Client: What is the target, and where does the binder sit on it?

Consultant: It is an antibiotic biosynthesis monooxygenase from Actinomycetes, possibly just one domain. The site spans a helix, the following loop and a strand. Structures and effects on binding here all come from prediction, with nothing measured in a laboratory.

Client: The target sequence is: MVPLIAIVELHIDVTKADDAKTAIREMLSETRSFDGCERVDVLVDQDDPGHLRLYEVWETKEHNAAYSQWRRGPGRSTSLGPLLTTTPASAKFAVDDSI

The starting nanobody is: QVQLVESGGGLVQVGGSLRLSCVVSGSVFNIRMMGWYRQAPGKRREMVADIESSGSAWYAGSVKGRFTISRDNAKKTSYLQMNNVKPEDTGVYYCRLQALRSYWGQGTQVTVSS

Predicted structure:
Amino acid sequence: MVPLIAIVELHIDVTKADDAKTAIREMLSETRSFDGCERVDVLVDQDDPGHLRLYEVWETKEHNAAYSQWRRGPGRSTSLGPLLTTTPASAKFAVDDSI
Amino acid sequence: QVQLVESGGGLVQVGGSLRLSCVVSGSVFNIRMMGWYRQAPGKRREMVADIESSGSAWYAGSVKGRFTISRDNAKKTSYLQMNNVKPEDTGVYYCRLQALRSYWGQGTQVTVSS
């Protein structure tokens, strides 16, 4: 099985940064509990403190799909959106070991 | 090969205390987080406590003030001190570490009886 990398773009309202970071940590405690979640790093843009990326490593794309489906239903977060300046965006990548 | 071995689980009475240990064997570089998660039958696995290499710790709301996580970086060991346990604390407790990837233990049963 090949790992799946998910990159999630987040833009937080810097005037609410402490609340935003707390909400993200609580959300990620759920993400990290899912089978196949290998690592989640929160990256901060060195030129823009309001721009964060979640760097997620999943054991398989199926593990990430199960998590994503849960987030669209029972796991939907309603607390993070008001703390963001844009809608989160997600992109999925596979590792190419041949390069 | 990296292995995580939990110990200290068992039967404990309501209001009692239990101490869980997790020992990491094998070579793992840059252990960022160690933690304890639990799963009750029919429920999703949930975080109980996480601790960073710096000693900064985070707890699920349901266990704050009752449970304490600690780690010994030299021994690659984490501990979960469970005080004033409640019936809802019953479940299988899993040790987790995160470095470049995550590793899980096989779990140890904790059963809180009245």

How do they meet?

Consultant: Numbering runs sequentially along each chain, with no antibody scheme. The binder's framework residues Y37, R44, R45 and M47 cover the target's helix end and loop. CDR2 touches the helix, while CDR3 follows the strand. In CDR1, the binder's R32 forms a salt bridge with target D41 and lies near the target's own R32.

Client: The first trial is W58Y in CDR2, where the tryptophan rests against target R25. What happens?

Consultant: Computed binding goes down, and no reliable pose emerges. Tyrosine's smaller ring may offer the arginine too little surface.

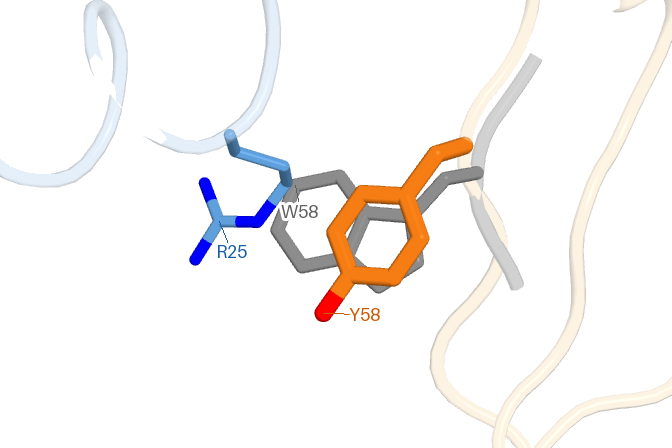
W58Y beside target R25, with the old side chain gray, the new one orange and target residues blue. Dashes in these pictures mark polar contacts in a single prediction; the text counts only contacts that most of the models share.

Client: Binder R96, in CDR3, lies against target R32 despite their shared charge. What about R96T?

Consultant: It is predicted to impair binding, and the binder's placement becomes uncertain. Threonine removes a possible repulsion, but is probably too short to preserve the packing.

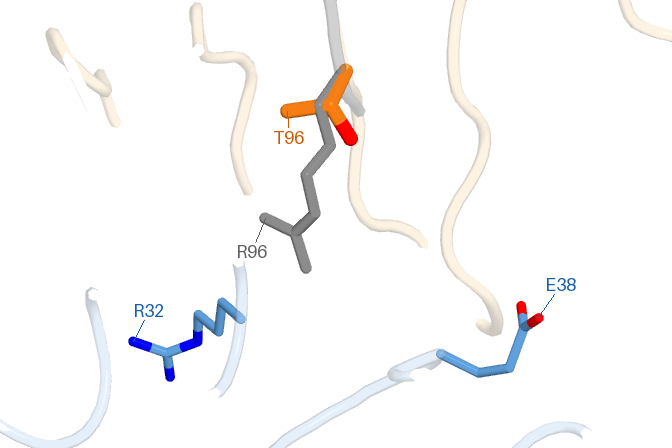
R96T laid onto the earlier design's pose, with target R32 and E38.

Client: And W58K, replacing the ring on target R25 with lysine?

Consultant: That comes out behind in the prediction, without a dependable pose. Lysine lacks a flat face and brings positive charge toward an arginine. Both swaps here suggest that the broad ring matters, so W58 stays.

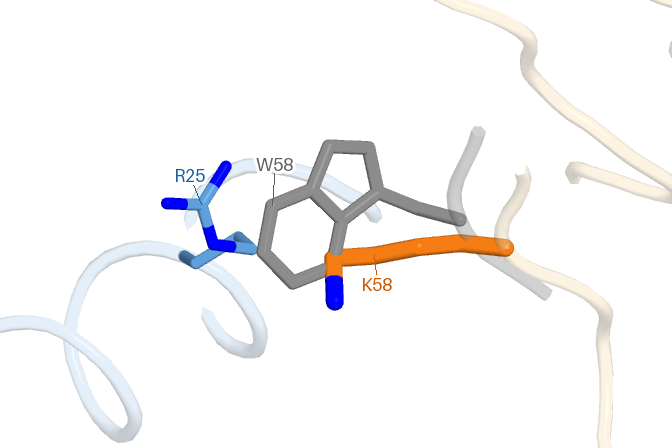
W58K near target R25.

Client: L100 in CDR3 hydrogen-bonds through its backbone to target R39. How does L100D fare?

Consultant: It is predicted to be advantageous and becomes the running best. D100 only grazes R39, and the binder's R32 now lies near target R39 instead of target R32. These contacts don't explain the gain, though a negative charge may suit the arginine-rich surroundings.

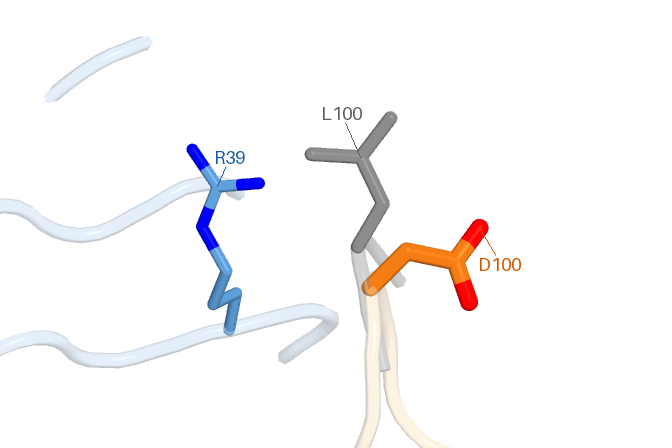
L100D with target R39.

Client: With D100 carried forward, what does Q98Y do? That CDR3 glutamine leans on target R39.

Consultant: Computed binding goes down sharply, and no convincing complex forms. A rigid aromatic ring may not fit where the slimmer, flexible glutamine lies.

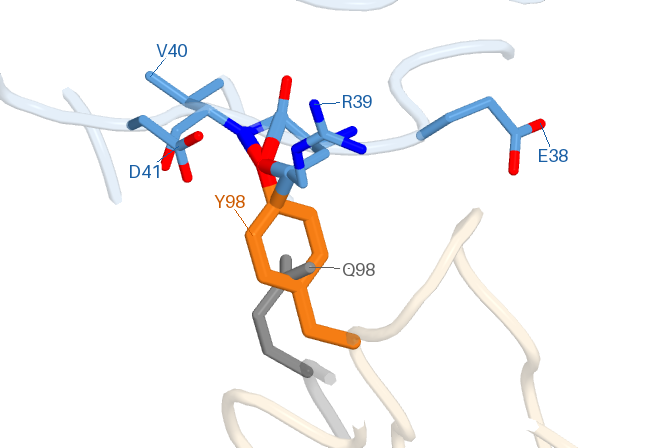
Q98Y with target E38, R39, V40 and D41.

Client: R96M puts methionine in place of the arginine lying against target R32. What follows?

Consultant: The swap is predicted to be very damaging, leaving the pose unresolved. Methionine is long and flexible too, so reach alone appears insufficient.

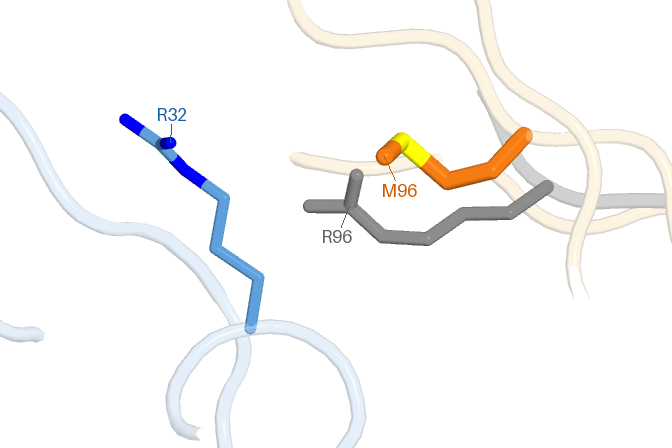
R96M beside target R32.

Client: S102 in CDR3 packs against target E38 and hydrogen-bonds to its backbone, including a backbone-to-backbone bond. What about S102N?

Consultant: It comes out far behind in the prediction, with no trustworthy placement. Asparagine can hydrogen-bond too, but its extra bulk may push the backbones apart.

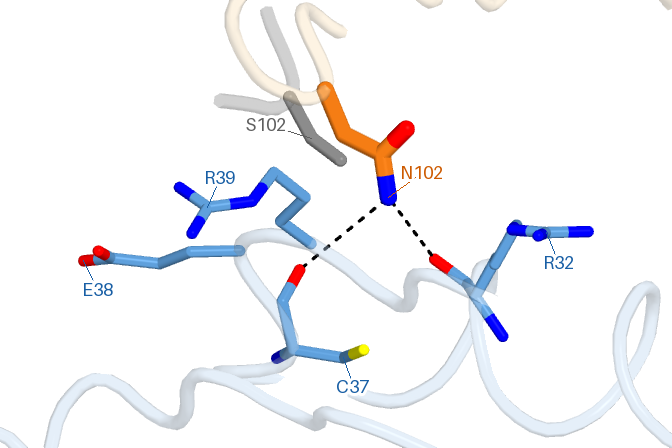
S102N with target R32, C37, E38 and R39.

Client: And S102M, at that same contact with target E38?

Consultant: It is predicted to be very harmful, and the pose is again uncertain. A polar and a nonpolar replacement both fare badly, which suggests that serine's small size, and perhaps its hydroxyl, matters.

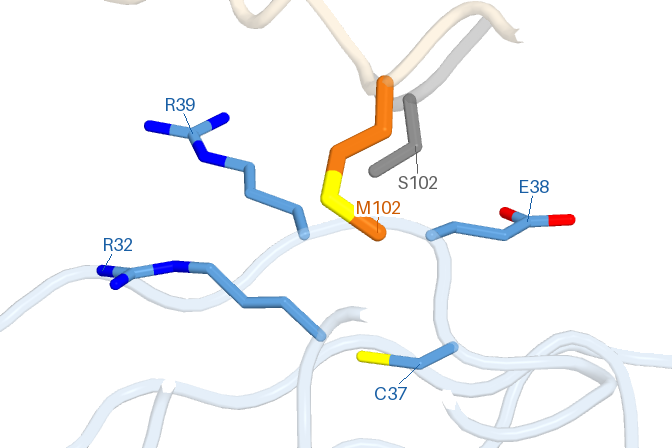
S102M with target R32, C37, E38 and R39.

Client: What if R96Y sets a ring where the arginine meets target R32?

Consultant: Computed binding goes down, though a pose holds, with Y96 still against target R32. Binder Y37 gains a hydrogen bond to the backbone of target S29, binder Q98 gains one to target R32, and binder D50 forms a salt bridge with target R25.

However, binder R45 loses its salt bridge to target D35 and its hydrogen bond to the backbone of target S33, while binder S102 stops packing against target E38. Those losses may outweigh the gains.

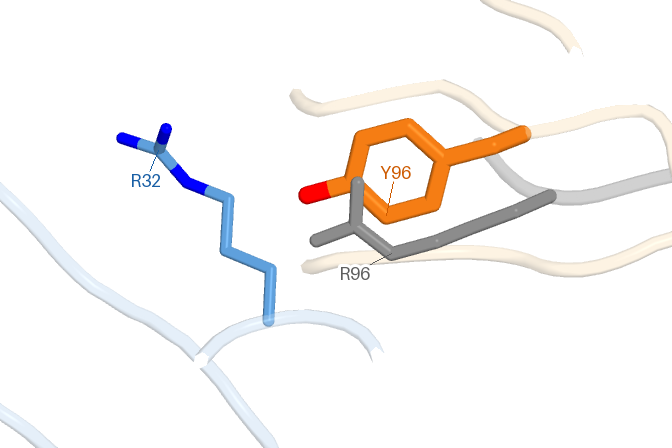
R96Y beside target R32.

Client: R101 in CDR3 touches target E38 and forms a salt bridge with it. What does R101D do?

Consultant: It is predicted to impair binding severely, and the binder finds no settled position. Reversing the charge probably turns an attraction into a repulsion.

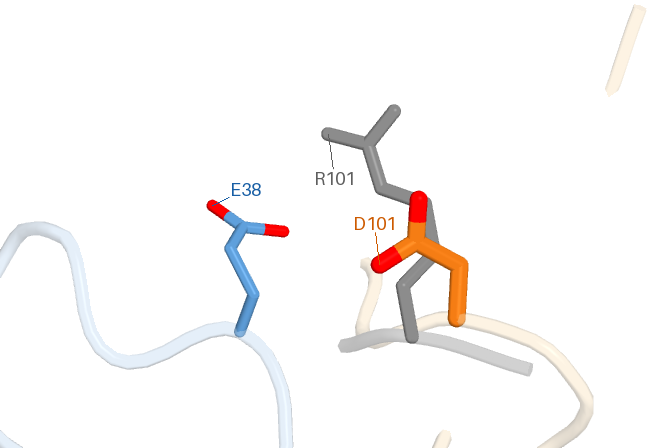
R101D laid onto the earlier design's pose, with target E38.

Client: How about R96L, exchanging the arginine on target R32 for leucine?

Consultant: Computed binding goes down steeply, with no reliable pose. As with methionine, a hydrophobic chain seems a poor substitute in this charged patch.

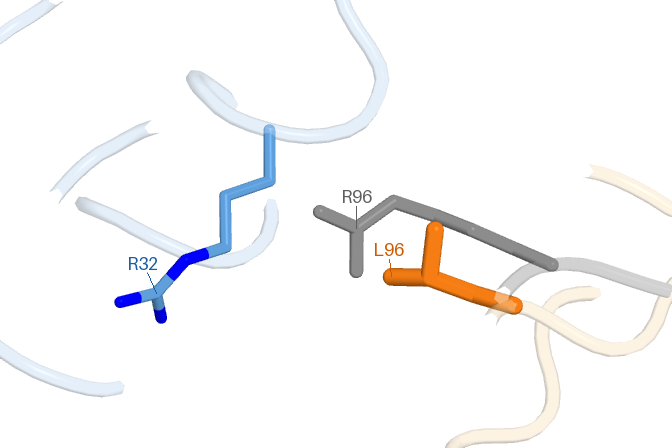
R96L beside target R32.

Client: R101Y replaces the salt-bridge partner of target E38 with tyrosine. How does that compare?

Consultant: It comes out far behind in the prediction, and its placement is doubtful. Even a neutral replacement does poorly, so the positive charge itself probably counts.

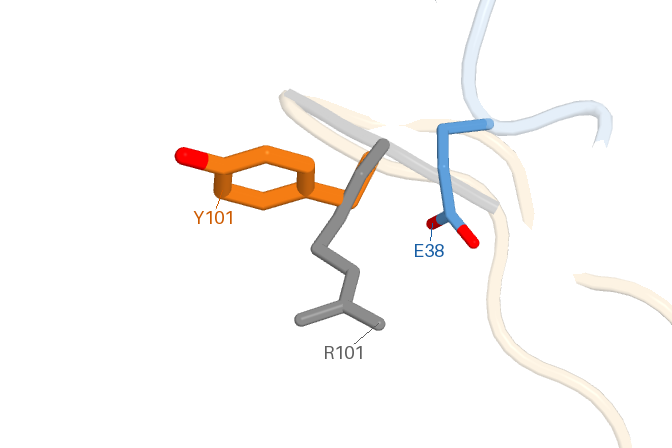
R101Y laid onto the earlier design's pose, with target E38.

Client: What about Q98E, giving a negative charge to the side chain resting on target R39?

Consultant: That is predicted to improve binding and joins D100 in the running best. E98 keeps the R39 contact, forms a salt bridge with target R32 and hydrogen-bonds to the backbone of target V40. Binder R32 now packs against target R39, and binder M33 against target R32.

Glutamate has nearly glutamine's shape, so it likely adds attraction without crowding, enough to offset the like charge of nearby target D41.

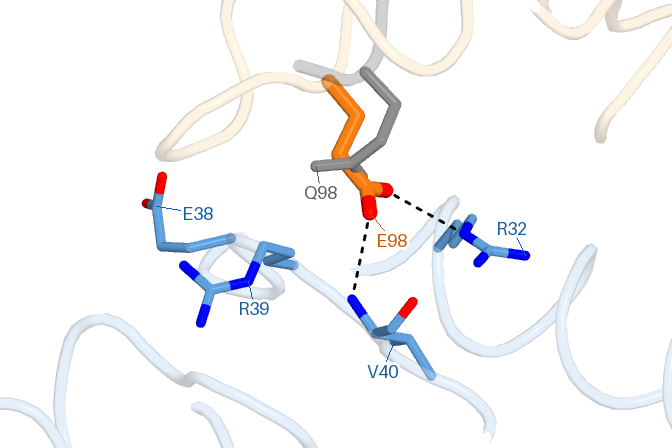
Q98E with target R32, E38, R39 and V40.

Client: On that background, R96S shortens the side chain lying along target R32. What is the result?

Consultant: It is predicted to be very damaging, with no credible pose. Small, hydrophobic and aromatic replacements all trail arginine. Its combination of length and a charged, flat tip may be needed, though the contacts don't establish why.

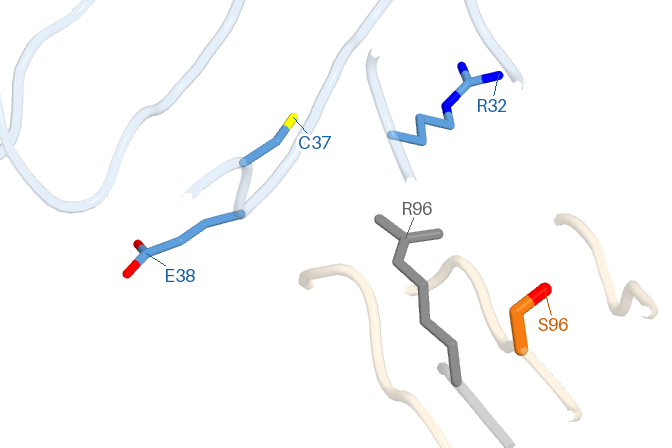
R96S with target R32, C37 and E38.

Client: E98 pairs with target R32, touches R39 and bonds to the V40 backbone, close to D41. What does E98W do?

Consultant: Computed binding goes down by a wide margin, and the pose becomes unreliable. Tryptophan cannot make the salt bridge and, like tyrosine, is probably too bulky here.

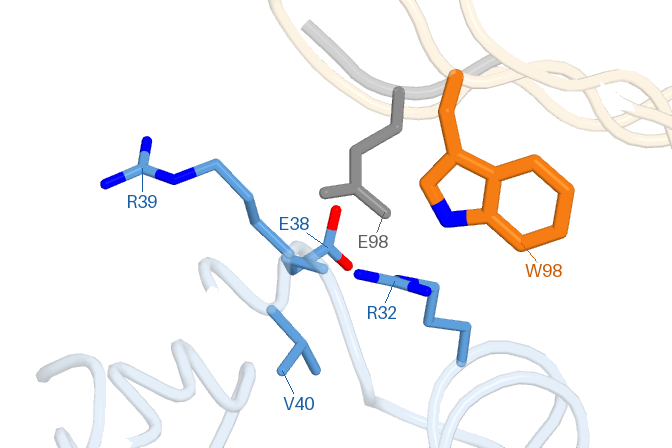
E98W with target R32, E38, R39 and V40.

Client: Binder M33 in CDR1 rests on target R32. How does M33L fare?

Consultant: It is predicted to be helpful and enters the running best alongside E98 and D100. L33 keeps that contact, and binder E98 now packs against target R32 too. Binder S102 trades a hydrogen bond to the backbone of target E38 for one to its side chain, while binder R44 loses its hydrogen bond to target S33. The less flexible leucine may steady the packing around the arginine.

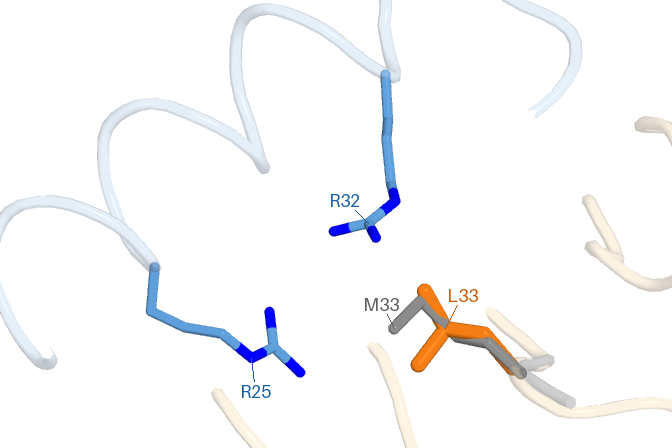
M33L with target R25 and R32.

Client: A99 in CDR3 only brushes target R39. What about A99K?

Consultant: It comes out behind in the prediction, so alanine stays. K99 also hardly reaches R39. Binder R44 regains its hydrogen bond to target S33, but binder E98 no longer packs against target R32. That loss, or extra positive charge near the target's arginines, may be responsible.

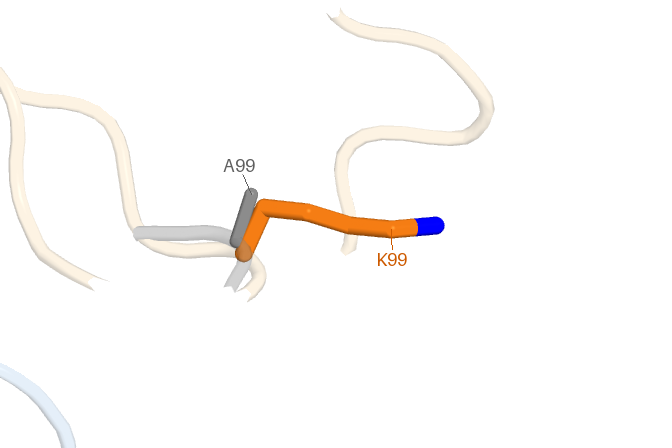
A99K, with no target residue close enough to be drawn.

Client: Which design is best overall?

Consultant: The one carrying M33L, Q98E and L100D. It comes out far ahead of the start in the prediction, with a confidently modelled interface.

Its sequence is: QVQLVESGGGLVQVGGSLRLSCVVSGSVFNIRLMGWYRQAPGKRREMVADIESSGSAWYAGSVKGRFTISRDNAKKTSYLQMNNVKPEDTGVYYCRLEADRSYWGQGTQVTVSS

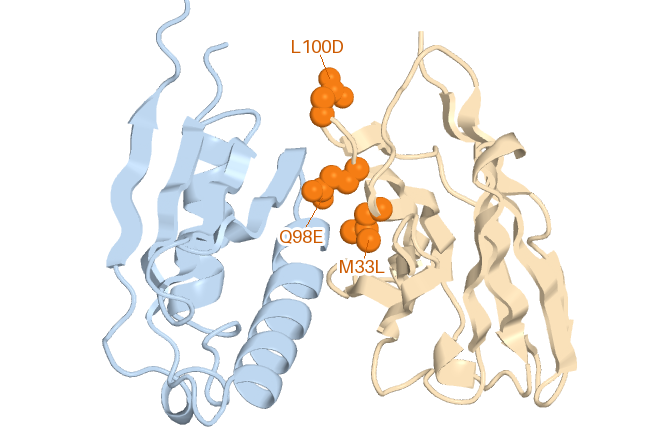
The whole final complex, with the target pale blue, the binder pale orange and the side chains that differ from the start as orange spheres.

Client: So what does this target want from a binder?

Consultant: The predictions favor a close fit around target R32: leucine at binder position 33, arginine at 96 and glutamate at 98 to supply the opposite charge. Along the strand, they favor arginine at 101 for target E38, a small serine at 102 for close backbone pairing, and aspartate at 100, whose backbone bonds to target R39 in the final model.

On the helix they favor tryptophan at 58, whose broad ring ends up against target T22, R25 and E26. The framework contacts also contribute to the modelled interface, as do salt bridges from binder R32, R45 and D50 to target D41, D35 and R25 respectively, though no swap tests those positions.

The predictions argue against aromatic bulk at 98, larger side chains at 102, lysine at 99, a smaller side chain at 58 and losing the positive charge at 101. They also discourage replacing R96 merely because it lies beside another arginine.